The starting design was a 66-residue minibinder with three helices, set against a DUF2147 domain-containing protein from Alphaproteobacteria.

Target sequence: MHQMKCVPFAVVVGLTALAGSASAAPSRGVFGHWLTDDGAGIVEVKRCGASLCGTLVRVLDPKAPAHDINNPDASLRGRPLVGVPIIYGMHPDGDGWKGGRAYDPKAGRSYRASLALGEKGRLDVTGCILFLCQTKHWTRVAEESGR

Starting binder: SDEEKEEFKKFLIDLIFDKGQNKLFKPLIDAAYELKAAAEAGGGADDDELLEKLQKVYYEVLKSNQ

Computed backbone of the complex, before any changes:
């Protein structure tokens, strides 16, 4: 009769708390890359001087033209759609950015605009014509360029 | 009434910011942008006056499409 000996093995796994930690990607607030509410493109929001600029950096709509053909200014219609200013003329105001404009190249129209971070890390883009306003919600592009 | 004004405002917002262009009410959309341009040039009309102007265009569009 031989007695079997099991080696007691107690491993304190102190790493389980790390699995639950939300590693904070750097928060850039309103800055970064944003998928538009209709999914048609990606806008990069960055500082430009004392203002804030949003530039169309990618077109995802396969039916979109290569150029800014719907622009009301005929001299601008030849410019590439990628690189077009989408958001401009913003300045800081409280928790957001206000006093700017948004340009929709699909409609060939611009709006008075403001930006703020919204729920779930979305970008709330408010556009107005006169006293008539609508807020759209853009989603942050998940990418490694969170710097 | 105030309720009718709010319903018309909501209709205008949906119309103006609609992603698929509305050809029937294009004259109403164009009128909104003309009033925007006039207001930016220093026009002093209040919101109710602007809403009444847009409502008049709305009814003109309805009449012309009977």
């Amino acid at each position: 009769m031989h007695q079997m000996k099991c080696v007691p093995f107690a491993v304190v796994v102190g790493l389980t708390a790390l699995a639950g930690s939300a590693s904070a990607a750097p928060s850039r607030g309103v800055f970064g890359h944003w998928l538009t509410d209709d999914g048609a493109g990606i806008v990069e929001v960055k500082r430009c001087g004392a203002s804030l600029c949003g530039t169309l950096v990618r077109v995802l709509d396969p039916k979109a033209p290569a150029h800014d053909i719907n622009n009301p200014d005929a001299s601008l219609r030849g410019r590439p759609l990628v690189g077009v200013p989408i958001i401009y003329g913003m300045h800081p105001d409280g928790d957001g950015w206000k006093g700017g404009r948004a340009y929709d190249p699909k409609a060939g129209r611009s709006y008075r605009a403001s930006l703020a971070l919204g729920e779930k890390g979305r970008l709330d883009v408010t556009g107005c014509i006169l006293f008539l306003c609508q807020t759209k919600h853009w989603t942050r592009v998940a990418e490694e360029s969170g710097r | 009434s105030d309720e009718e004004k709010e319903e018309f405002k909501k209709f205008l917002i949906d119309l103006i910011f609609d992603k698929g262009q509305n050809k029937l009410f294009k004259p109403l959309i164009d009128a909104a942008y003309e009033l925007k341009a006039a207001a930016e040039a220093g026009g002093g009309a209040d919101d109710d006056e602007l809403l009444e102007k847009l409502q008049k265009v709305y009814y003109e569009v309805l009449k012309s499409n009977q």

All structures and outcomes described here were computed, so they are predictions of binding and not measurements.

The binder sat around a hydrophobic stretch of the target, I129 to L132, where L130 and F131 form a loop between strands. On helix 1, the binder's K9, L12 and I13 lay against the target's L132, with K9 also reaching F131 and I13 reaching Q134. The binder's F17 rested on the target's Y111, G127, C128, C133 and Q134.

On helix 2, D30 and E40 formed salt bridges with the target's R109 and R101, respectively, and Y33 lay against R109 and I129. The binder's K36 leaned on I129 and L130, with its positive charge near R101. From helix 3, D47, L50 and L51 gathered around the target's F131, and L50 also met L130. Throughout, residues numbered above 100 belong to the target, and lower numbers belong to the binder unless stated otherwise.

## Design 1: L35→Y

Think of L35→Y as a roughly neutral mutation for predicted binding. The leucine on helix 2 had only grazed the target's L130, and the larger tyrosine did the same. Hydrogen bonds appeared elsewhere, from the backbone of F17 to the target's K136 and from Q21 to the backbone of K106, but brought no clear benefit. Position 35 seemed peripheral enough to accommodate a ring. The starting design remained the parent sequence.

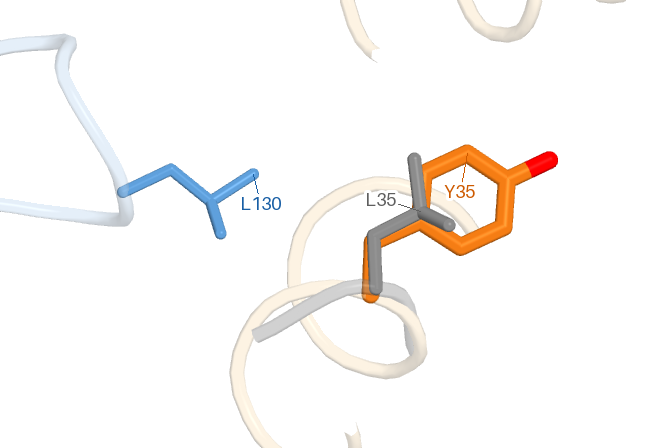
L35→Y beside the target's L130, with the old side chain in gray, the new one in orange and target residues in blue. Throughout, dashed lines are the polar contacts of just the one model drawn; the description keeps to bonds found in a majority of the models.

## Design 2: Q21→N and A39→V

Predicted affinity increased following Q21→N and A39→V. In the loop after helix 1, the glutamine had made no lasting contact, while the asparagine brushed the target's K106 and A107. On helix 2, alanine had scarcely reached L130, and valine settled against it. The backbone of F17 also gained a hydrogen bond to K136.

Fuller hydrophobic contact with L130 was a plausible source of the gain, although neither mutation was tested alone. Both were carried forward into the new parent sequence.

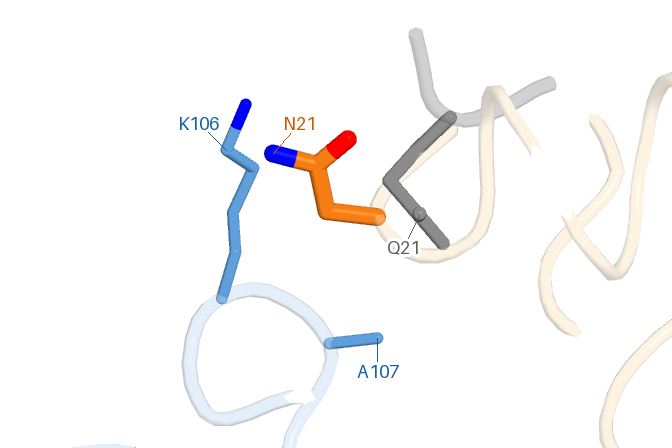
Q21→N with the target's K106 and A107.

## Design 3: D47→E

Under D47→E, the computed affinity moved downward. Both acids lay against the target's F131 from helix 3, and glutamate kept the charge while adding a methylene group. Elsewhere, I16 came into closer contact with I129. These contacts did not explain the decline, and the mutation was set aside.

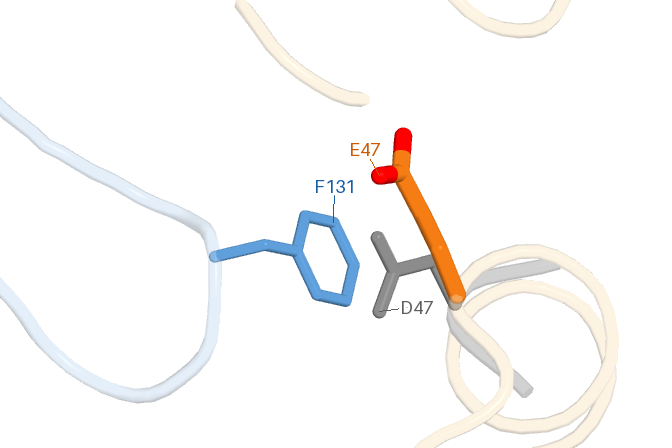
D47→E next to the target's F131.

## Design 4: K36→L

The prediction placed K36→L far below the parent sequence. Leucine preserved the contacts with the target's I129 and L130 and removed a positive charge from beside R101, which might have been expected to help. However, the hydrogen bond between the F17 backbone and K136 was lost.

Position 36 lay where the hydrophobic stretch met charged target residues. One possible reading is that it suited a side chain with a polar end, which leucine lacks. The parent sequence kept its lysine.

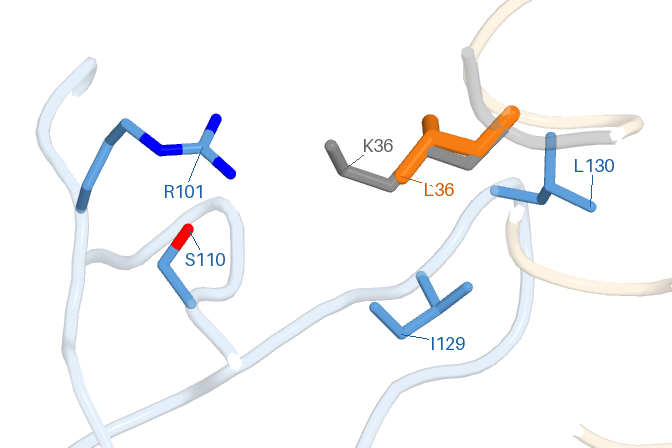
K36→L among the target's R101, S110, I129 and L130.

## Design 5: A32→R

A32→R amounted to a large downgrade in predicted binding. The small alanine on helix 2 had lightly touched the target's I129 and L130. With arginine there, the binder could not be placed reliably, so no new contacts could be read. A long, charged side chain probably fitted poorly so close to these hydrophobic residues, and the target's nearby R109 may have added repulsion. The mutation was dropped.

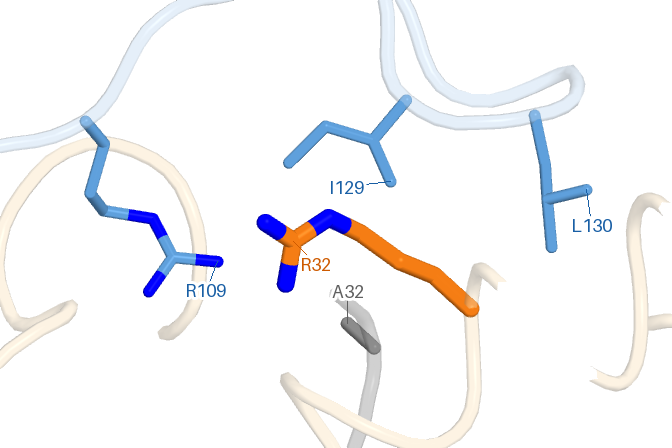
A32→R with the target's R109, I129 and L130.

## Design 6: I16→F, F17→E, N21→D and V39→I

Relative to the parent sequence, modelled affinity fell sharply following I16→F, F17→E, N21→D and V39→I. No dependable binding pose emerged. In the parent sequence, I16 had grazed the target's I129 and L132, N21 had brushed K106 and A107, and V39 had rested on L130.

F17 had been much more deeply involved, covering Y111, G127, C128, I129, L132, C133 and Q134. Putting a carboxylate on that largely nonpolar surface was the likeliest cause, but the other mutations could have contributed. None was kept.

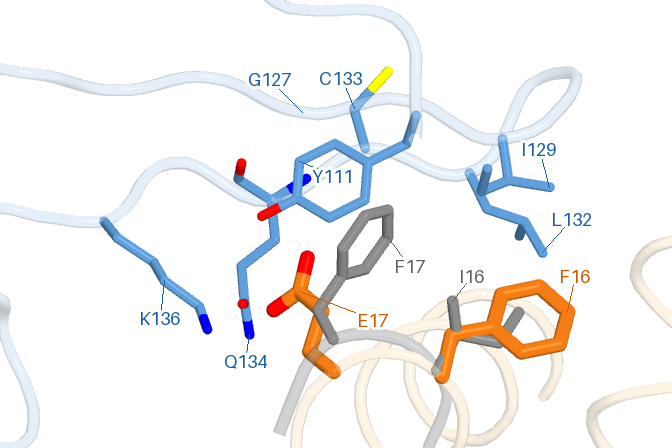
F17→E and I16→F, laid onto the earlier design's pose, with the target's Y111, G127, I129, L132, C133, Q134 and K136.

## Design 7: L50→R

With L50→R, the expected affinity moved steeply downward. The leucine on helix 3 had sat against the target's F131, whereas arginine made only glancing contact with L130 and F131. A flexible side chain whose charged tip prefers water was probably a poor substitute for compact hydrophobic packing at this loop. The parent sequence stood.

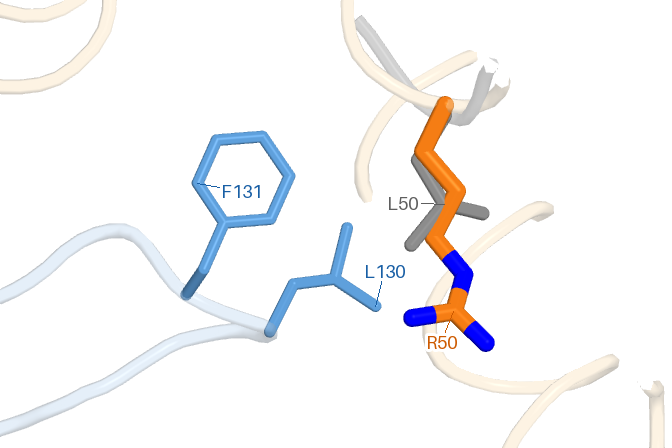
L50→R beside the target's L130 and F131.

## Design 8: N21→Y and D47→A

Modelling put the design carrying N21→Y and D47→A far below the parent sequence. The tyrosine found no stable partner on the target, so the light contacts of N21 with K106 and A107 disappeared. Alanine at 47 still met F131.

These small differences did not account for so large a drop. Changes to the binder's own loop shape or to the start of helix 3 were possible causes, but the mutations could not be separated. Both were discarded.

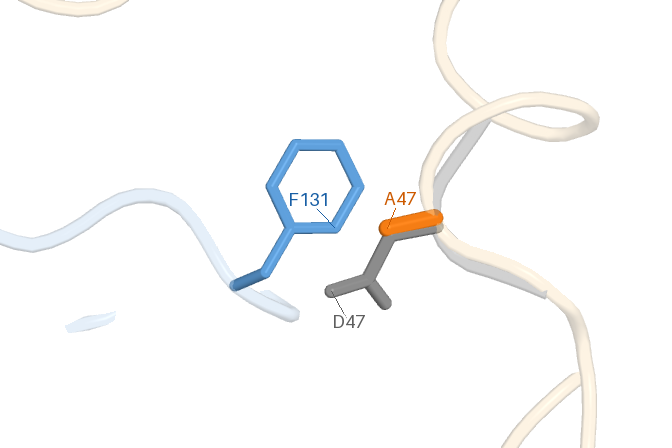
D47→A against the target's F131.

## Design 9: K9→Q, L35→Y, V39→T and L50→F

Taken together, K9→Q, L35→Y, V39→T and L50→F were a downgrade to predicted binding. Glutamine kept the lysine's contacts with the target's F131 and L132, and threonine kept the valine's contact with L130. Y35 now rested on L130, which the leucine had only skimmed. F50 spread beyond F131 to L130 and L132.

Broader contact therefore did not ensure a better prediction. The added rings may have crowded the loop, or threonine's hydroxyl may have suited L130 less well than valine's methyl group. The parent sequence was unchanged.

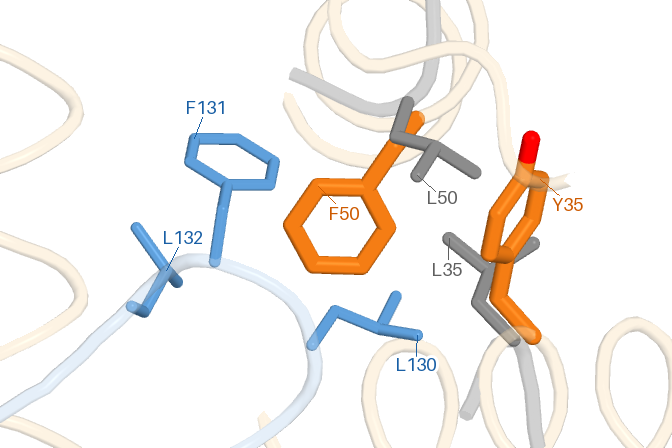
L50→F and L35→Y around the target's L130, F131 and L132.

## Design 10: G20→M and D30→Y

Computed affinity decreased greatly after G20→M and D30→Y, and the binder's position on the target became uncertain. G20 had lain in the loop after helix 1, just touching the target's A107, and D30 had formed the salt bridge with R109.

Either substitution could have been costly. Glycine permits backbone conformations that methionine resists, and tyrosine cannot supply a negative charge to pair with arginine. Neither was carried forward.

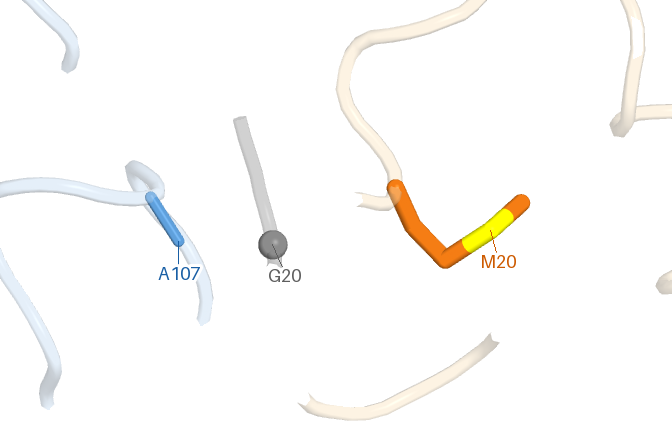
G20→M near the target's A107.

## Design 11: L12→F and D47→S

Under L12→F and D47→S, predicted affinity dropped a long way. F12 still lay against the target's L132, and S47 against F131. The visible losses were elsewhere on helix 1, where K9 left F131 and F17 left L132.

The bulkier ring at 12 may have displaced its neighbours from the target, though a cost from the serine could not be excluded. The parent sequence was retained.

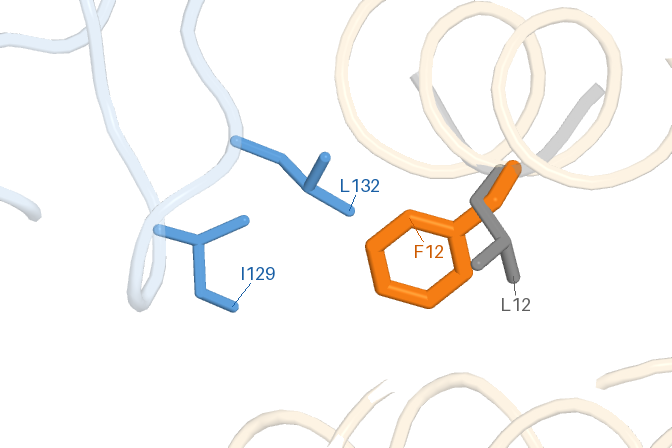
L12→F with the target's I129 and L132, the old binder laid onto the new pose.

## Design 12: F17→W, N21→S, K36→R and L51→F

The combination of F17→W, N21→S, K36→R and L51→F was predicted to bind less well than the parent sequence. Tryptophan covered much of the same target surface as F17 and hydrogen-bonded to the backbone of L132. However, it gave up packing against L132 and C133, along with the backbone bond to K136. S21 had no lasting contact, and F51 stayed on F131. R36 added a hydrogen bond to the backbone of S110 but remained a positive charge near R101.

Along helix 1, K9 lost L132, and both I13 and D18 lost Q134. This suggested that the larger ring had unseated the helix somewhat, although no design isolated it. The set was not adopted.

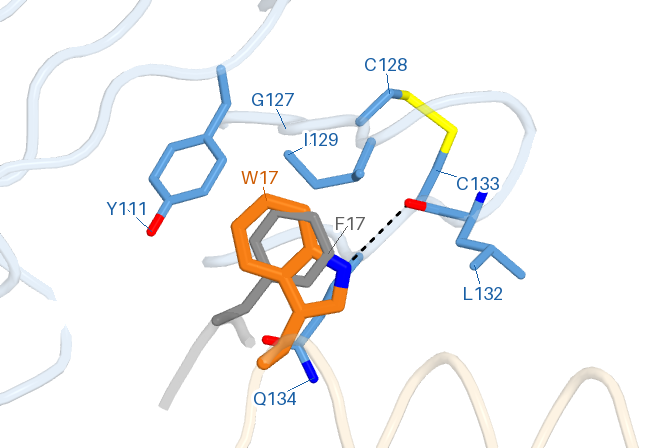
F17→W with the target's Y111, G127, C128, I129, L132, C133 and Q134.

## Design 13: F17→N and K36→L

F17→N with K36→L represented a severe downgrade in modelled binding, and no trustworthy pose was found. Asparagine was too small and polar to be a likely replacement for the ring that had covered the target's Y111 and neighbouring residues. K36→L had already been very costly alone, however, so this design could not show how much harm came from position 17. Both mutations were dropped.

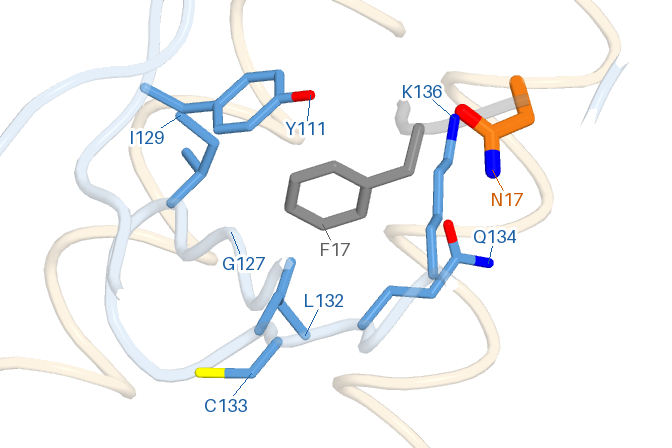
F17→N, laid onto the earlier design's pose, with the target's Y111, G127, I129, L132, C133, Q134 and K136.

## Design 14: L50→I

Against the parent sequence, the predicted affinity rose following L50→I. Leucine had packed against the target's F131, and isoleucine engaged both L130 and F131. The two side chains share the same size and hydrophobic character, so the gain probably came from shape, with the branch nearer the backbone fitting the loop better. I50 became part of the parent sequence.

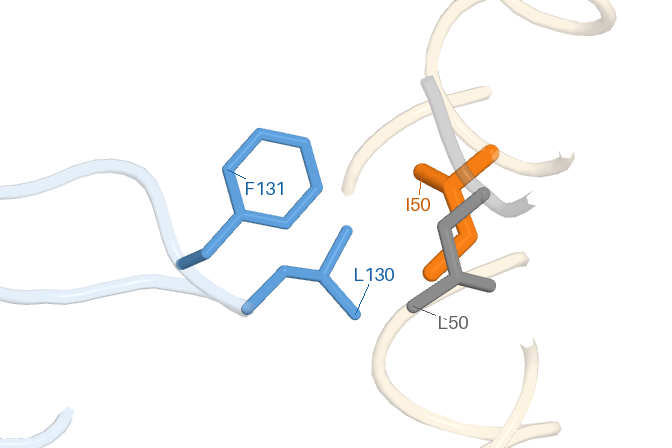
L50→I against the target's L130 and F131.

## Design 15: D18→M, Y33→W, K36→H and L51→D

Under D18→M, Y33→W, K36→H and L51→D, the computed affinity declined. D18 had hydrogen-bonded to the target's Q134 and formed a salt bridge with K136, while sitting near the like charge of the target's D37. Methionine made no persistent contact. D51 only grazed F131, where leucine had packed. On helix 1, K9 also lost L132, I13 lost Q134 and F17 lost C128.

Helix 2 gained contacts. W33 added Y111 to R109 and I129, and H36 kept I129 and L130 while bonding to the L130 backbone. L35 closed on L130, and E40 paired with R101. The losses on helices 1 and 3 apparently outweighed these gains, and the parent sequence stayed as it was.

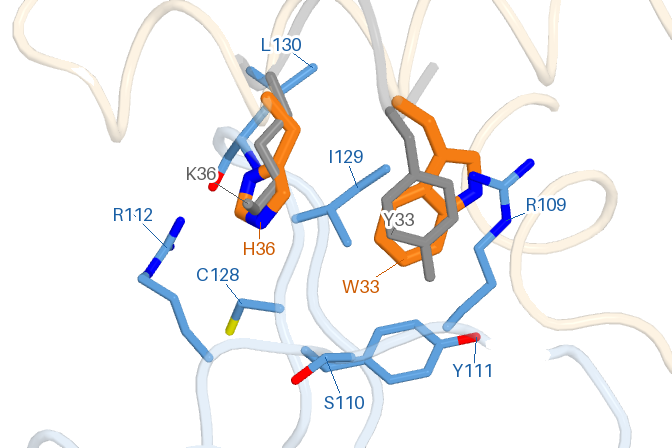
K36→H and Y33→W with the target's R109, S110, Y111, R112, C128, I129 and L130.

## Design 16: D18→N, K36→D, D46→S and D47→E

The prediction put D18→N, K36→D, D46→S and D47→E together above the parent sequence. D36 preserved the contacts with the target's I129 and L130 and no longer held a positive charge near R101. It also formed a salt bridge with R112 and a hydrogen bond to the L130 backbone.

N18 only brushed Q134 and K136, giving up the aspartate's bonds but also its repulsion from the target's D37. Loop position 46 stayed clear of the target, and E47 remained on F131. Elsewhere, L35 settled onto L130, and K26 came near the like charge of R109.

Position 36 offered the clearest chemical explanation, but its share was not isolated. D47→E had been unfavorable alone and may simply have been carried by the others. All four entered the parent sequence.

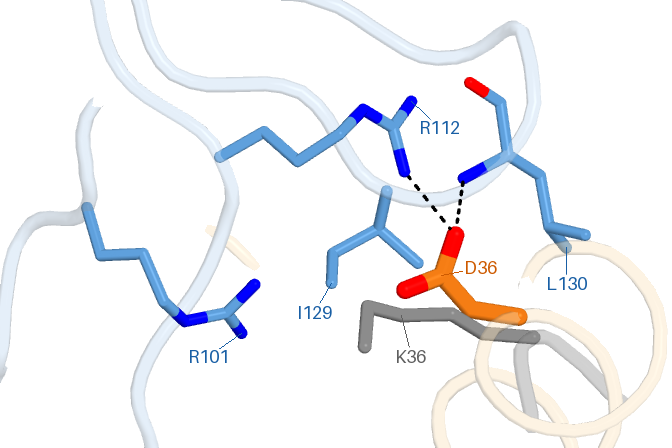
K36→D with the target's R101, R112, I129 and L130.

## Design 17: F17→Y, A32→T, E40→D and E47→P

Think of F17→Y, A32→T, E40→D and E47→P as a collective step down in predicted binding. Tyrosine kept most of the phenylalanine's contacts and added hydrogen bonds to the target's backbone at G127, C128, I129 and L132. T32 grazed L132 as well as I129 and L130. D40 kept the salt bridge that E40 now made with R112, P47 stayed on F131, and K26 moved away from R109.

The contacts alone did not explain the decline. Burying a hydroxyl carries a cost that new hydrogen bonds may not repay, and proline could have altered the start of helix 3. None of these mutations was kept.

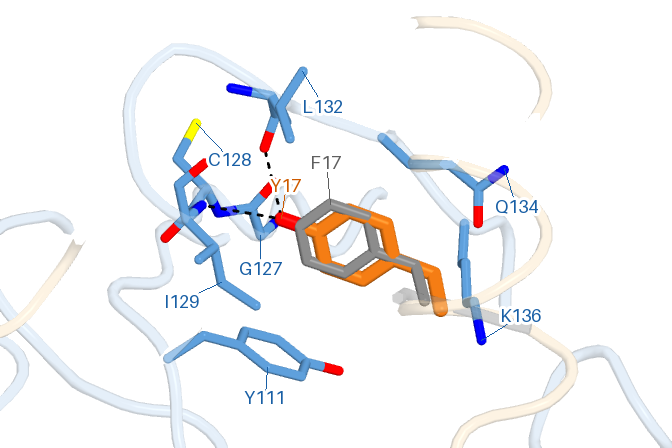
F17→Y with the target's Y111, G127, C128, I129, L132, Q134 and K136.

## Design 18: D36→Q

Predicted affinity was roughly maintained following D36→Q. Glutamine replaced the salt bridge to the target's R112 with a hydrogen bond, and kept both the packing against I129 and L130 and the bond to the L130 backbone. N18 gained a hydrogen bond to Q134, while L35 and V39 lost their packing against L130.

A negative charge at 36 thus appeared dispensable, provided a polar group could reach the same partners. The parent sequence kept D36.

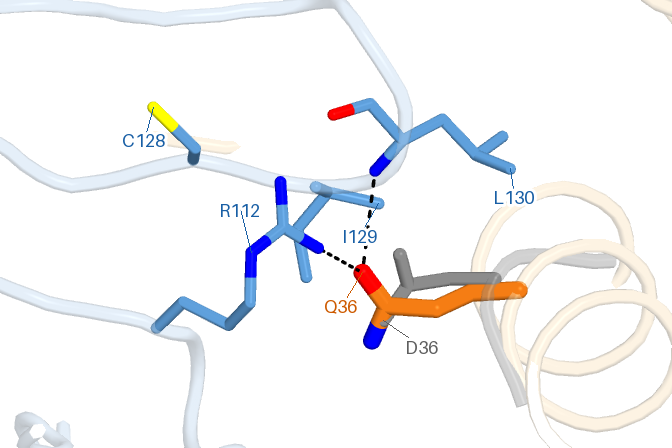
D36→Q with the target's R112, C128, I129 and L130.

## The final design and what the target favors

Design 16 was the best overall, with a confidently modelled interface and far better predicted binding than the start. It carried D18→N, Q21→N, K36→D, A39→V, D46→S, D47→E and L50→I.

Final binder: SDEEKEEFKKFLIDLIFNKGNNKLFKPLIDAAYELDAAVEAGGGASEDEILEKLQKVYYEVLKSNQ

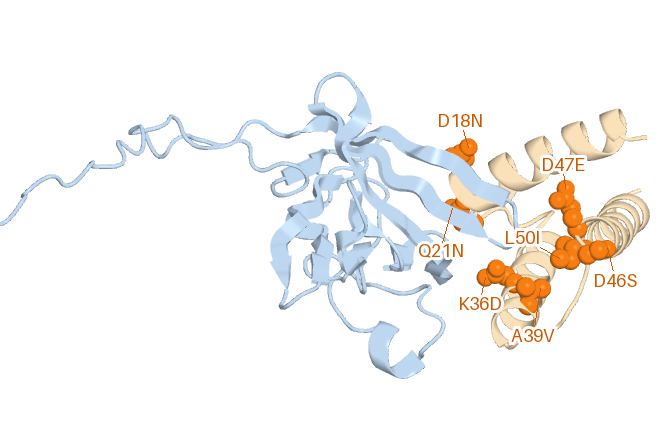
The whole final complex, with the target in pale blue, the binder in pale orange and the side chains that differ from the start as orange spheres.

The predictions favored a close hydrophobic fit around the target's I129 to L132. L12 and I13, alongside K9, covered L132, while L35, V39 and I50 covered L130. I50 and L51 flanked F131 together with E47, although the best residue at 47 remained unsettled. Isoleucine at 50 was the one improvement shown in isolation. F17 made the broadest contact, and every design replacing it fared worse, though always with other mutations present.

Around that core, the predictions favored partners for the target's arginines: D30 and Y33 at R109, and E40 at R112. Position 36 did best with aspartate or glutamine, each able to bond to both R112 and the L130 backbone.

The clearest things to avoid were arginine at 32 or 50 and leucine at 36. Combined mutations also argued, less firmly, against a larger residue at 12, an acid at 51, and the loss of G20 or D30. Extra rings and hydrogen bonds did not reliably improve the predictions, which favored modestly sized hydrophobic side chains against the target's loop and acidic or neutral polar ones facing its arginines.